The target is an HTH asnC-type domain-containing protein from Sphaerotilaceae.

Target sequence: MDSTSASAVTAPAPASLDDIDRRIVDALQRQGRMTFDELAGQVQLSASAVLRRVRRLEESGVIVGYSAIVPPQRLGLTVTALIELRLEPGPAAAHALAGALQDWPEVVECLRLGCDPSRYQLKVISADLAQHGRFMTERLQTLPGLRDCHARFVLEQLRTGRSGPAA

Starting minibinder sequence: MIYELIVRKNGKVVERRKIKLDEDNESYLWNIEGTSVFLLVYEGKALYFAGKELYELKPGEEVEVKKDIEVILLRQ

Here is the predicted structure of the unmutated complex.
């Protein structure tokens, strides 16, 4: 069983987590490479008990995966933009966006906004301003039903990396 | 200081946006009658896209970025 399999997308209701589960999840959100021995010390259980809990959390979809956190600058990606776009109402434009996102690795987040169902926010990471401009004019402009878009450049990221407090 | 980014098609204003040149860090993509127009404001400069390169749009300057489409930066 791979640790990041699609079975994780059917996560159970949050009320099934006990206090120890929550402490494990909180610890792993801070340091995903923490060993079972290190976790055991933090939650006052044996390493085998921690292993069983982590395995259950992974298999039930509470923990869907692990990833490295890499500053984009270390990859030569110096421009981060938050792009709000508005699409024509209805499912066709939304479907087209969802399909396009699979081919756009520079888009690292996409959210549909609650204020207007036709509005989305993308987080897009580019090597420079010219590449940002090409993303806008060569990729976003191809979306059927695109009404407008407006980007704000991110000047500083003050915090990264968490889904939210578990404990 | 407040400026306006203005886009004209065939001499008529079709898009207008107020900006604070020294404070805003944003980009804009407009679809004007099937033609993309891309402008950005970054670190005190307004820039327009021509071909695959960015060029500065200076205050008071009017530039034809595509056939019959001009962009201008005006102090308000």
């Amino acid at each position: 069983m791979d640790s990041t399999s699609a079975s994780a997308v059917t996560a159970p209701a949050p009320a099934s987590l006990d206090d120890i589960d929550r402490r494990i999840v909180d610890a792993l959100q801070r340091q995903g490479r923490m060993t079972f021995d290190e976790l055991a010390g933090q939650v006052q259980l044996s390493a085998s008990a921690v292993l069983r809990r982590v395995r259950r959390l992974e298999e039930s979809g509470v923990i869907v995966g692990y990833s490295a956190i890499v500053p984009p600058q270390r990859l030569g990606l110096t421009v981060t933009a938050l792009i709000e776009l508005r699409l024509e109402p209805g499912p066709a434009a939304a479907h087209a966006l969802a399909g396009a996102l699979q081919d756009w690795p520079e888009v690292v987040e996409c959210l549909r906004l609650g204020c207007d169902p036709s509005r989305y926010q993308l987080k897009v990471i580019s090597a420079d301003l010219a590449q940002h401009g090409r993303f806008m004019t060569e990729r976003l402009q191809t979306l059927p039903g695109l009404r407008d878009c407006h980007a704000r450049f991110v000047l500083e990221q003050l915090r990264t990396g968490r889904s939210g407090p578990a404990a | 200081m407040i400026y306006e980014l203005i886009v004209r098609k065939n001499g008529k204003v079709v898009e207008r946006r107020k900006i604070k040149l020294d404070e805003d860090n944003e980009s804009y993509l407009w679809n004007i009658e099937g033609t993309s127009v891309f402008l950005l404001v970054y670190e005190g400069k307004a820039l327009y896209f021509a071909g695959k390169e960015l060029y500065e749009l200076k205050p008071g300057e009017e530039v034809e970025v595509k056939k019959d489409i001009e962009v201008i930066l005006l102090r308000q």

All structures and effects described here are predictions from a model, plausible but never measured.

## N25R

Predicted affinity for the target drops after N25R. In the starting design, our first template, the binder's loop residue N25 makes a backbone hydrogen bond with the target's F153 and rests against F153 and L155. A long, charged arginine may be a poor match for these greasy neighbors, though the model cannot place this variant reliably enough to tell.

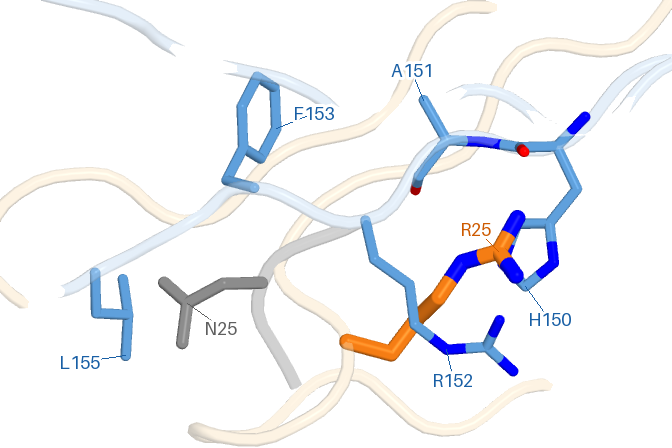
N25R overlaid on the template's pose near target residues R152, F153 and L155, with the old side chain in gray, the new one in orange and the target in blue. The close-ups each come from a single predicted structure, whose polar contacts are dashed; the discussion ignores those that don't recur across predictions.

## L47V/L54V

With L47V/L54V, the binder is expected to grip the target worse. On neighboring binder strands, L47 only grazes the target's L129, while L54 sits against L129 and A130. Shorter valines may not reach this helix, but the pose is uncertain and neither edit can be singled out here.

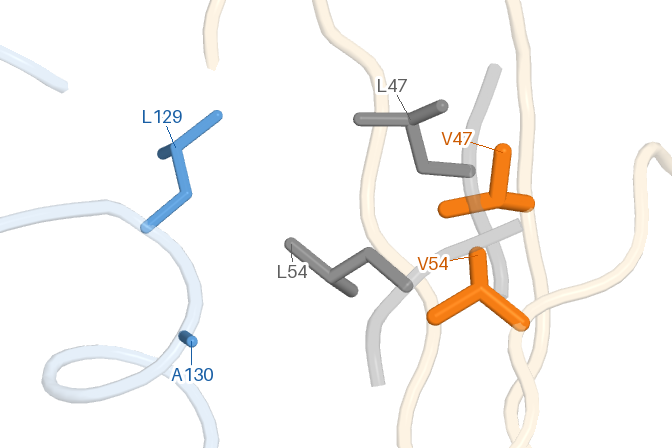
L47V/L54V beside target residues L129 and A130.

## N25F

With N25F, the binder appears in the model to bind more tightly. Phenylalanine keeps the backbone hydrogen bond to the target's F153 and still touches F153 and L155. Since the partners are unchanged, the benefit probably comes from a broad aromatic ring covering them better than a small polar amide does. This variant becomes the template.

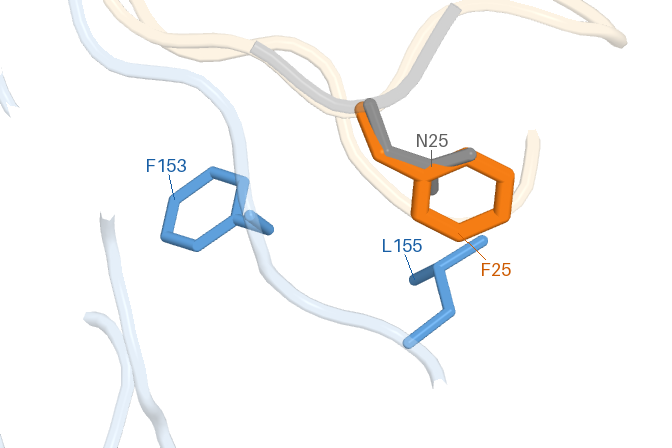
N25F with target residues F153 and L155.

## F25D/L29Q

Against the template, the F25D/L29Q variant loses heavily on predicted affinity. F25D removes the ring beside the target's F153 and L155. L29Q replaces a strand leucine that nestles against the target's M136, Q141 and C149. No dependable pose emerges. Burying charged or polar groups at largely oily sites is probably costly, though the two effects cannot be separated.

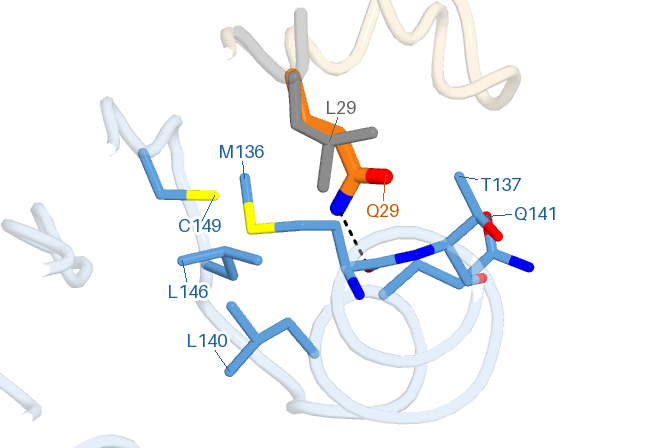
L29Q among target residues M136, T137, Q141 and C149.

## L73N

The L73N variant loses affinity in the prediction. Position 73 lies on the binder's last strand, where neither residue makes lasting contact with the target, so the interface offers no explanation. Asparagine may support the binder's own fold less well.

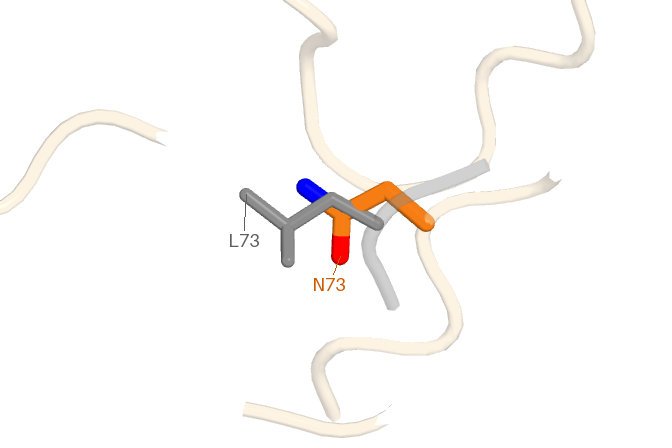
L73N, with no target residue close enough to draw.

## F25L

Basically, F25L pushes predicted binding sharply downward. Leucine touches the target's L129 and F153, but gives up L155 and the backbone hydrogen bond to F153.

The rest of the interface shifts too. Binder residues L29 and N31 pick up contacts around the target's L140, L146 and R147, while Y42 leaves F153, L54 leaves L129, and K52 loses a salt bridge to the target's E138. Being hydrophobic is apparently not enough at position 25, where the flat ring may help seat the whole binder.

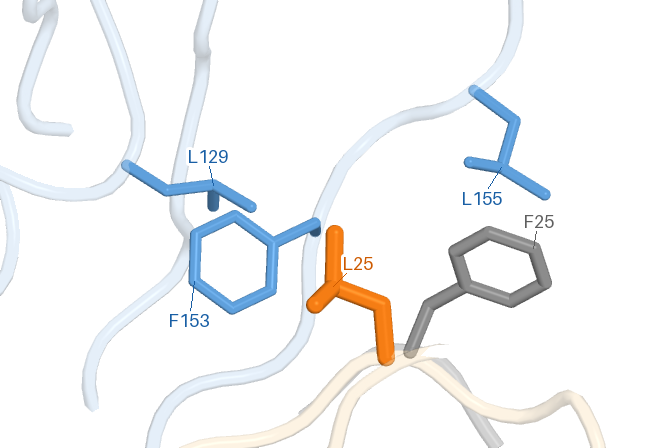
F25L with target residues L129, F153 and L155.

## F25V

Modelled affinity falls steeply after F25V. The ring that covers the target's F153 and L155 gives way to a short, branched side chain, and the binder has no trustworthy placement. As with leucine, the likely lesson is that an aliphatic group cannot stand in for phenylalanine here.

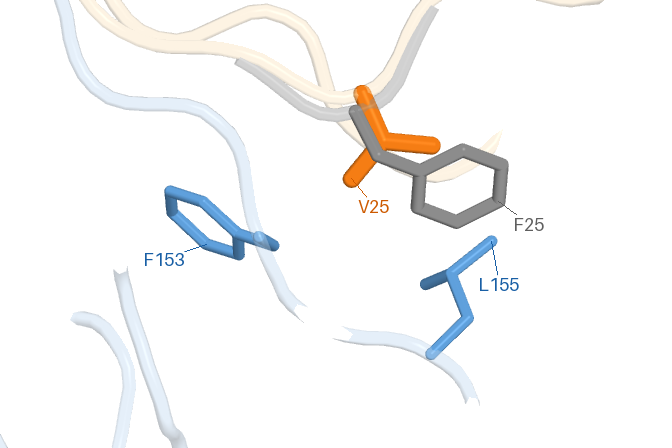
F25V beside target residues F153 and L155.

## L54Q

With L54Q, the binder is predicted to hold the target less well. Leucine lies against the target's L129 and A130, whereas glutamine finds no steady partner, plausibly because those side chains offer its amide nothing to bond with. The binder's S27 also slips off F153, and F49 off G133 and R134. New contacts from L29 and N31 to the target's L140, L146 and R147 do not appear to compensate.

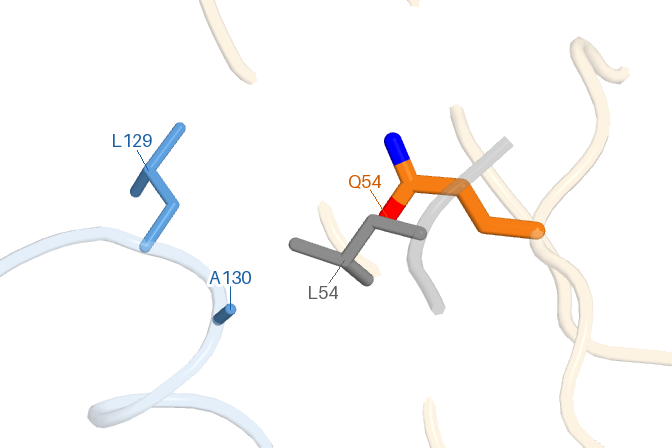
L54Q near target residues L129 and A130.

## L29F

With L29F, the computed complex appears less tight. Phenylalanine still touches the target's Q141 and C149, but loses leucine's contact with M136 and its backbone hydrogen bond to C149. The salt bridge from binder K52 to target E138 also disappears. The ring may be too bulky to settle between the target's helix and strand.

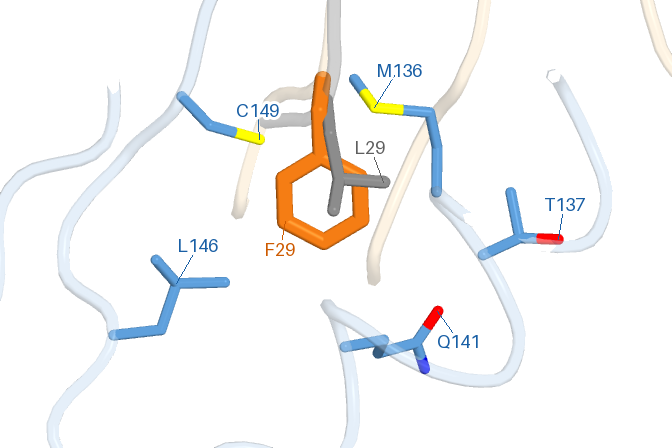
L29F among target residues M136, Q141 and C149.

## F38Y

The F38Y variant trails the template on predicted affinity. On a binder strand, F38 lies across the target's helix at G133, M136 and T137. Tyrosine keeps these contacts and also touches and hydrogen-bonds to the target's H132.

However, the binder's S27 loses its own bond to H132, and L54 loses A130, although K52 now touches R134. The added hydroxyl seems to displace an existing interaction, so an attractive new hydrogen bond brings no net benefit.

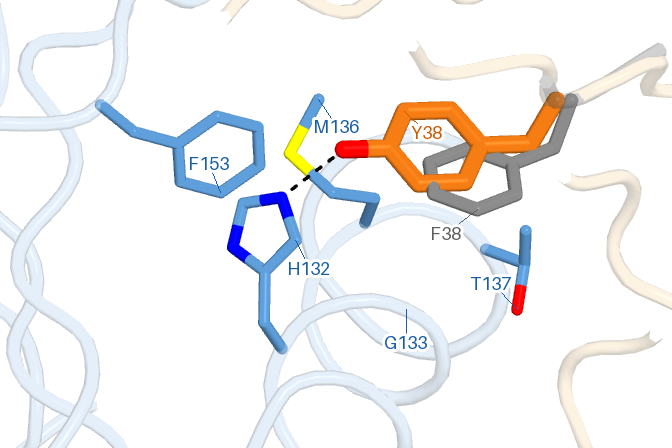
F38Y against target residues H132, G133, M136 and T137.

## L54V

The L54V variant is expected to lose a great deal of affinity. The model cannot settle on a pose, and the edit is damaging even without L47V. Valine and glutamine both fall short here, suggesting that the target's L129 and A130 call for leucine's combination of reach and nonpolar surface.

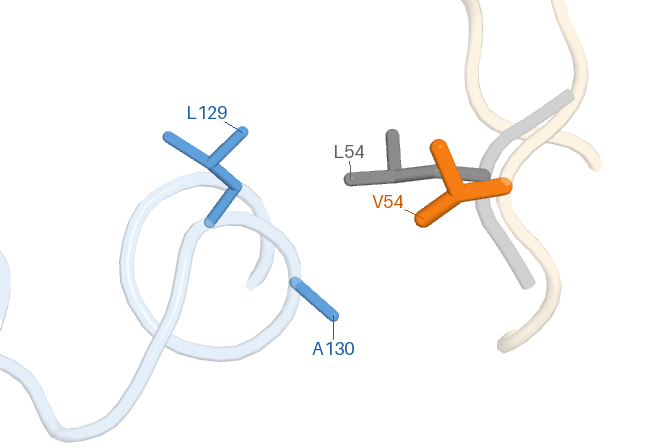
L54V overlaid on the template's pose beside target residues L129 and A130.

## F38G

F38G sends predicted binding a long way down. Glycine removes the entire side chain that covers the target's G133, M136 and T137, and no convincing pose remains. The edit probably leaves a hollow in the middle of the interface, and glycine's flexibility may also loosen the binder's strand.

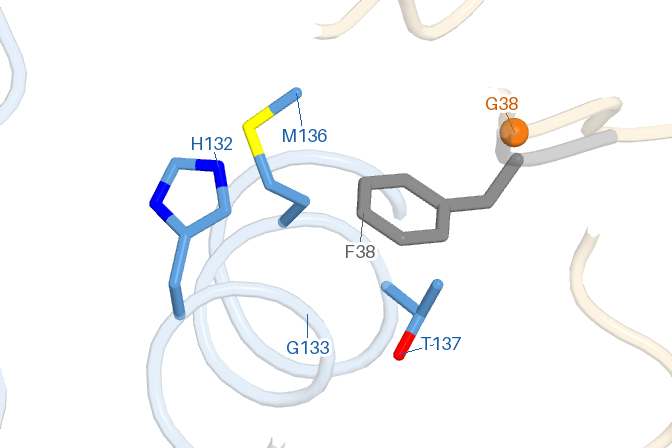
F38G opposite target residues H132, G133, M136 and T137.

## F49M/K52R

Predicted affinity improves after F49M/K52R. On a binder strand, methionine keeps phenylalanine's contacts with the target's G133 and R134 but gives up T137. In the adjoining loop, arginine retains lysine's salt bridge to the target's E138, and adds packing and a backbone hydrogen bond with R134.

That brings two positive charges close together, but the binder's E53 now forms a salt bridge with R134, which may offset the repulsion. The richer polar network could explain the gain, although neither edit is tested alone. Both go into the template.

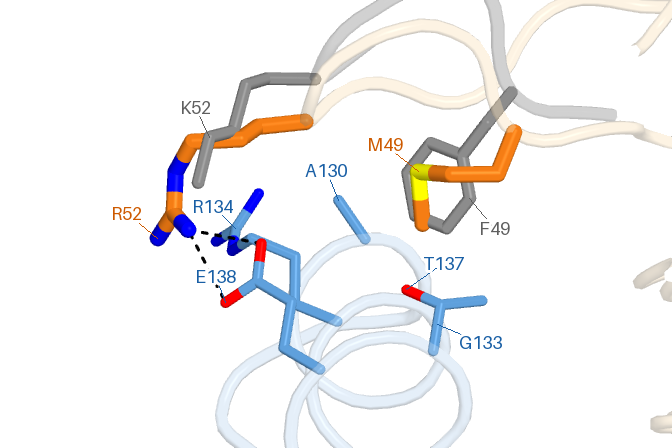
F49M/K52R with target residues G133, R134, T137 and E138.

## Y28F

With Y28F, the modelled binder grips the target better. Both rings sit against the target's H150, so this binder strand position seems to have no need for the hydroxyl.

Elsewhere, binder S36 gains a hydrogen bond to the target's Q141 and F38 reaches H132, while L29 loses its backbone bond to C149 and M49 leaves R134. These mixed changes do not clearly explain the improvement. Y28F is carried into the template.

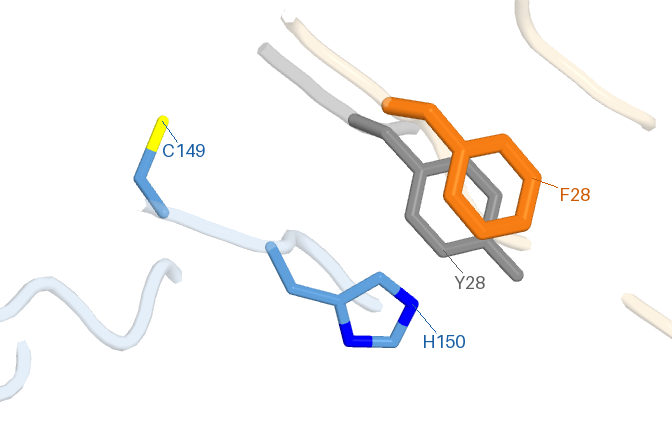
Y28F beside target residues C149 and H150.

## F38I

With F38I, the binder is predicted to bind less tightly. Isoleucine holds on to the target's M136 and T137 but misses H132 and G133. The binder's L29 regains its backbone bond to C149 yet loses Q141, and E26 no longer rests against R152. The target's G133 has no side chain, so it likely leaves a shallow space that a flat ring fills better than a branched group.

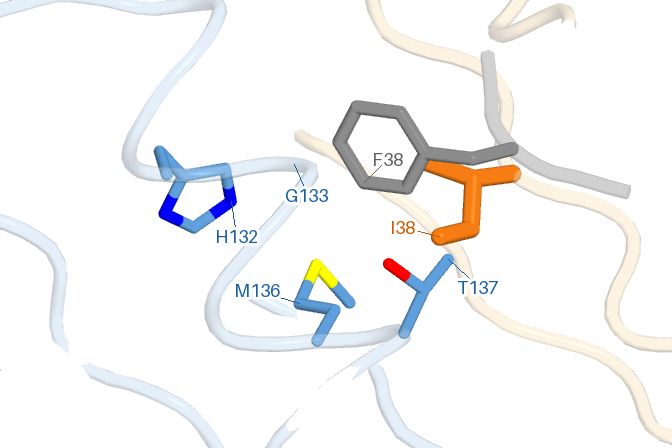
F38I against target residues H132, G133, M136 and T137.

## L29V

Against the template, the L29V variant roughly ties on predicted affinity. Valine keeps the target's M136 and Q141 but lets go of T137 and C149. Binder S36 now touches T137 and loses its hydrogen bond to Q141. This site seems to tolerate a smaller aliphatic residue more readily than a ring. With no clear gain, the template keeps L29.

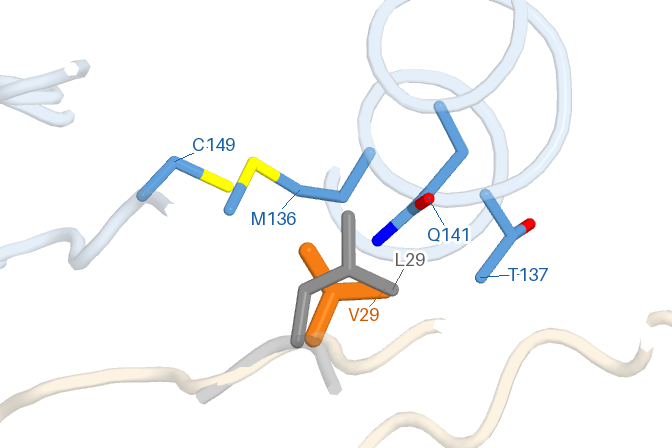
L29V among target residues M136, T137, Q141 and C149.

## What the predictions favor

The best design carries N25F/Y28F/F49M/K52R. Its predicted binding is far better than that of the starting design, and the model is confident in its interface.

Final sequence: MIYELIVRKNGKVVERRKIKLDEDFESFLWNIEGTSVFLLVYEGKALYMAGRELYELKPGEEVEVKKDIEVILLRQ

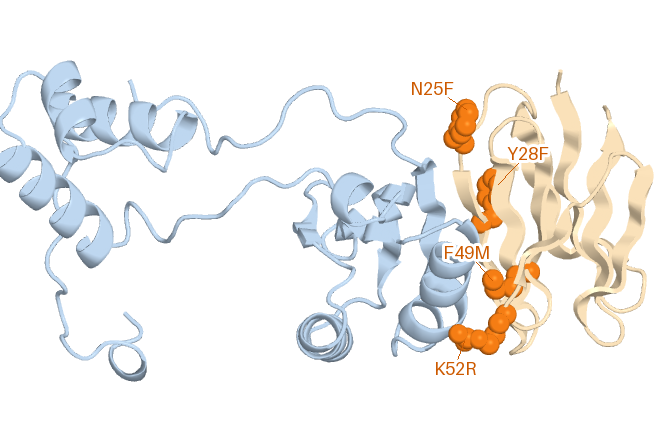
The final complex, with the target in pale blue, the binder in pale orange and the side chains that differ from the start as orange spheres.

Along the target's strand, the predictions favor backbone pairing from binder positions 25 and 27 to F153 and A151. Phenylalanine is preferred at 25, covering F153 and L155, and at 28, against H150. Polar support comes from binder E26 with the target's H150 and R152, S27 with H132, and S36 with Q141, though those positions are never varied.

Across the target's helix, the predictions favor closely fitted nonpolar side chains: phenylalanine at 38 over H132, G133, M136 and T137, leucine or valine at 29 near M136, and leucine at 54 against L129 and A130. The binder's L40 and Y42 add cover over L129 and F153. At the charged edge, M49 and R52 are favored as a pair, with R52 and E53 forming salt bridges to the target's E138 and R134, respectively.

The changes to avoid, by these predictions, are charged or aliphatic replacements at 25, a bulky ring at 29, a smaller or hydroxyl-bearing residue at 38, and a shorter or polar one at 54. Even away from the interface, leucine is preferred to asparagine at 73. Throughout, the model seems to reward the right shape more than greasiness alone.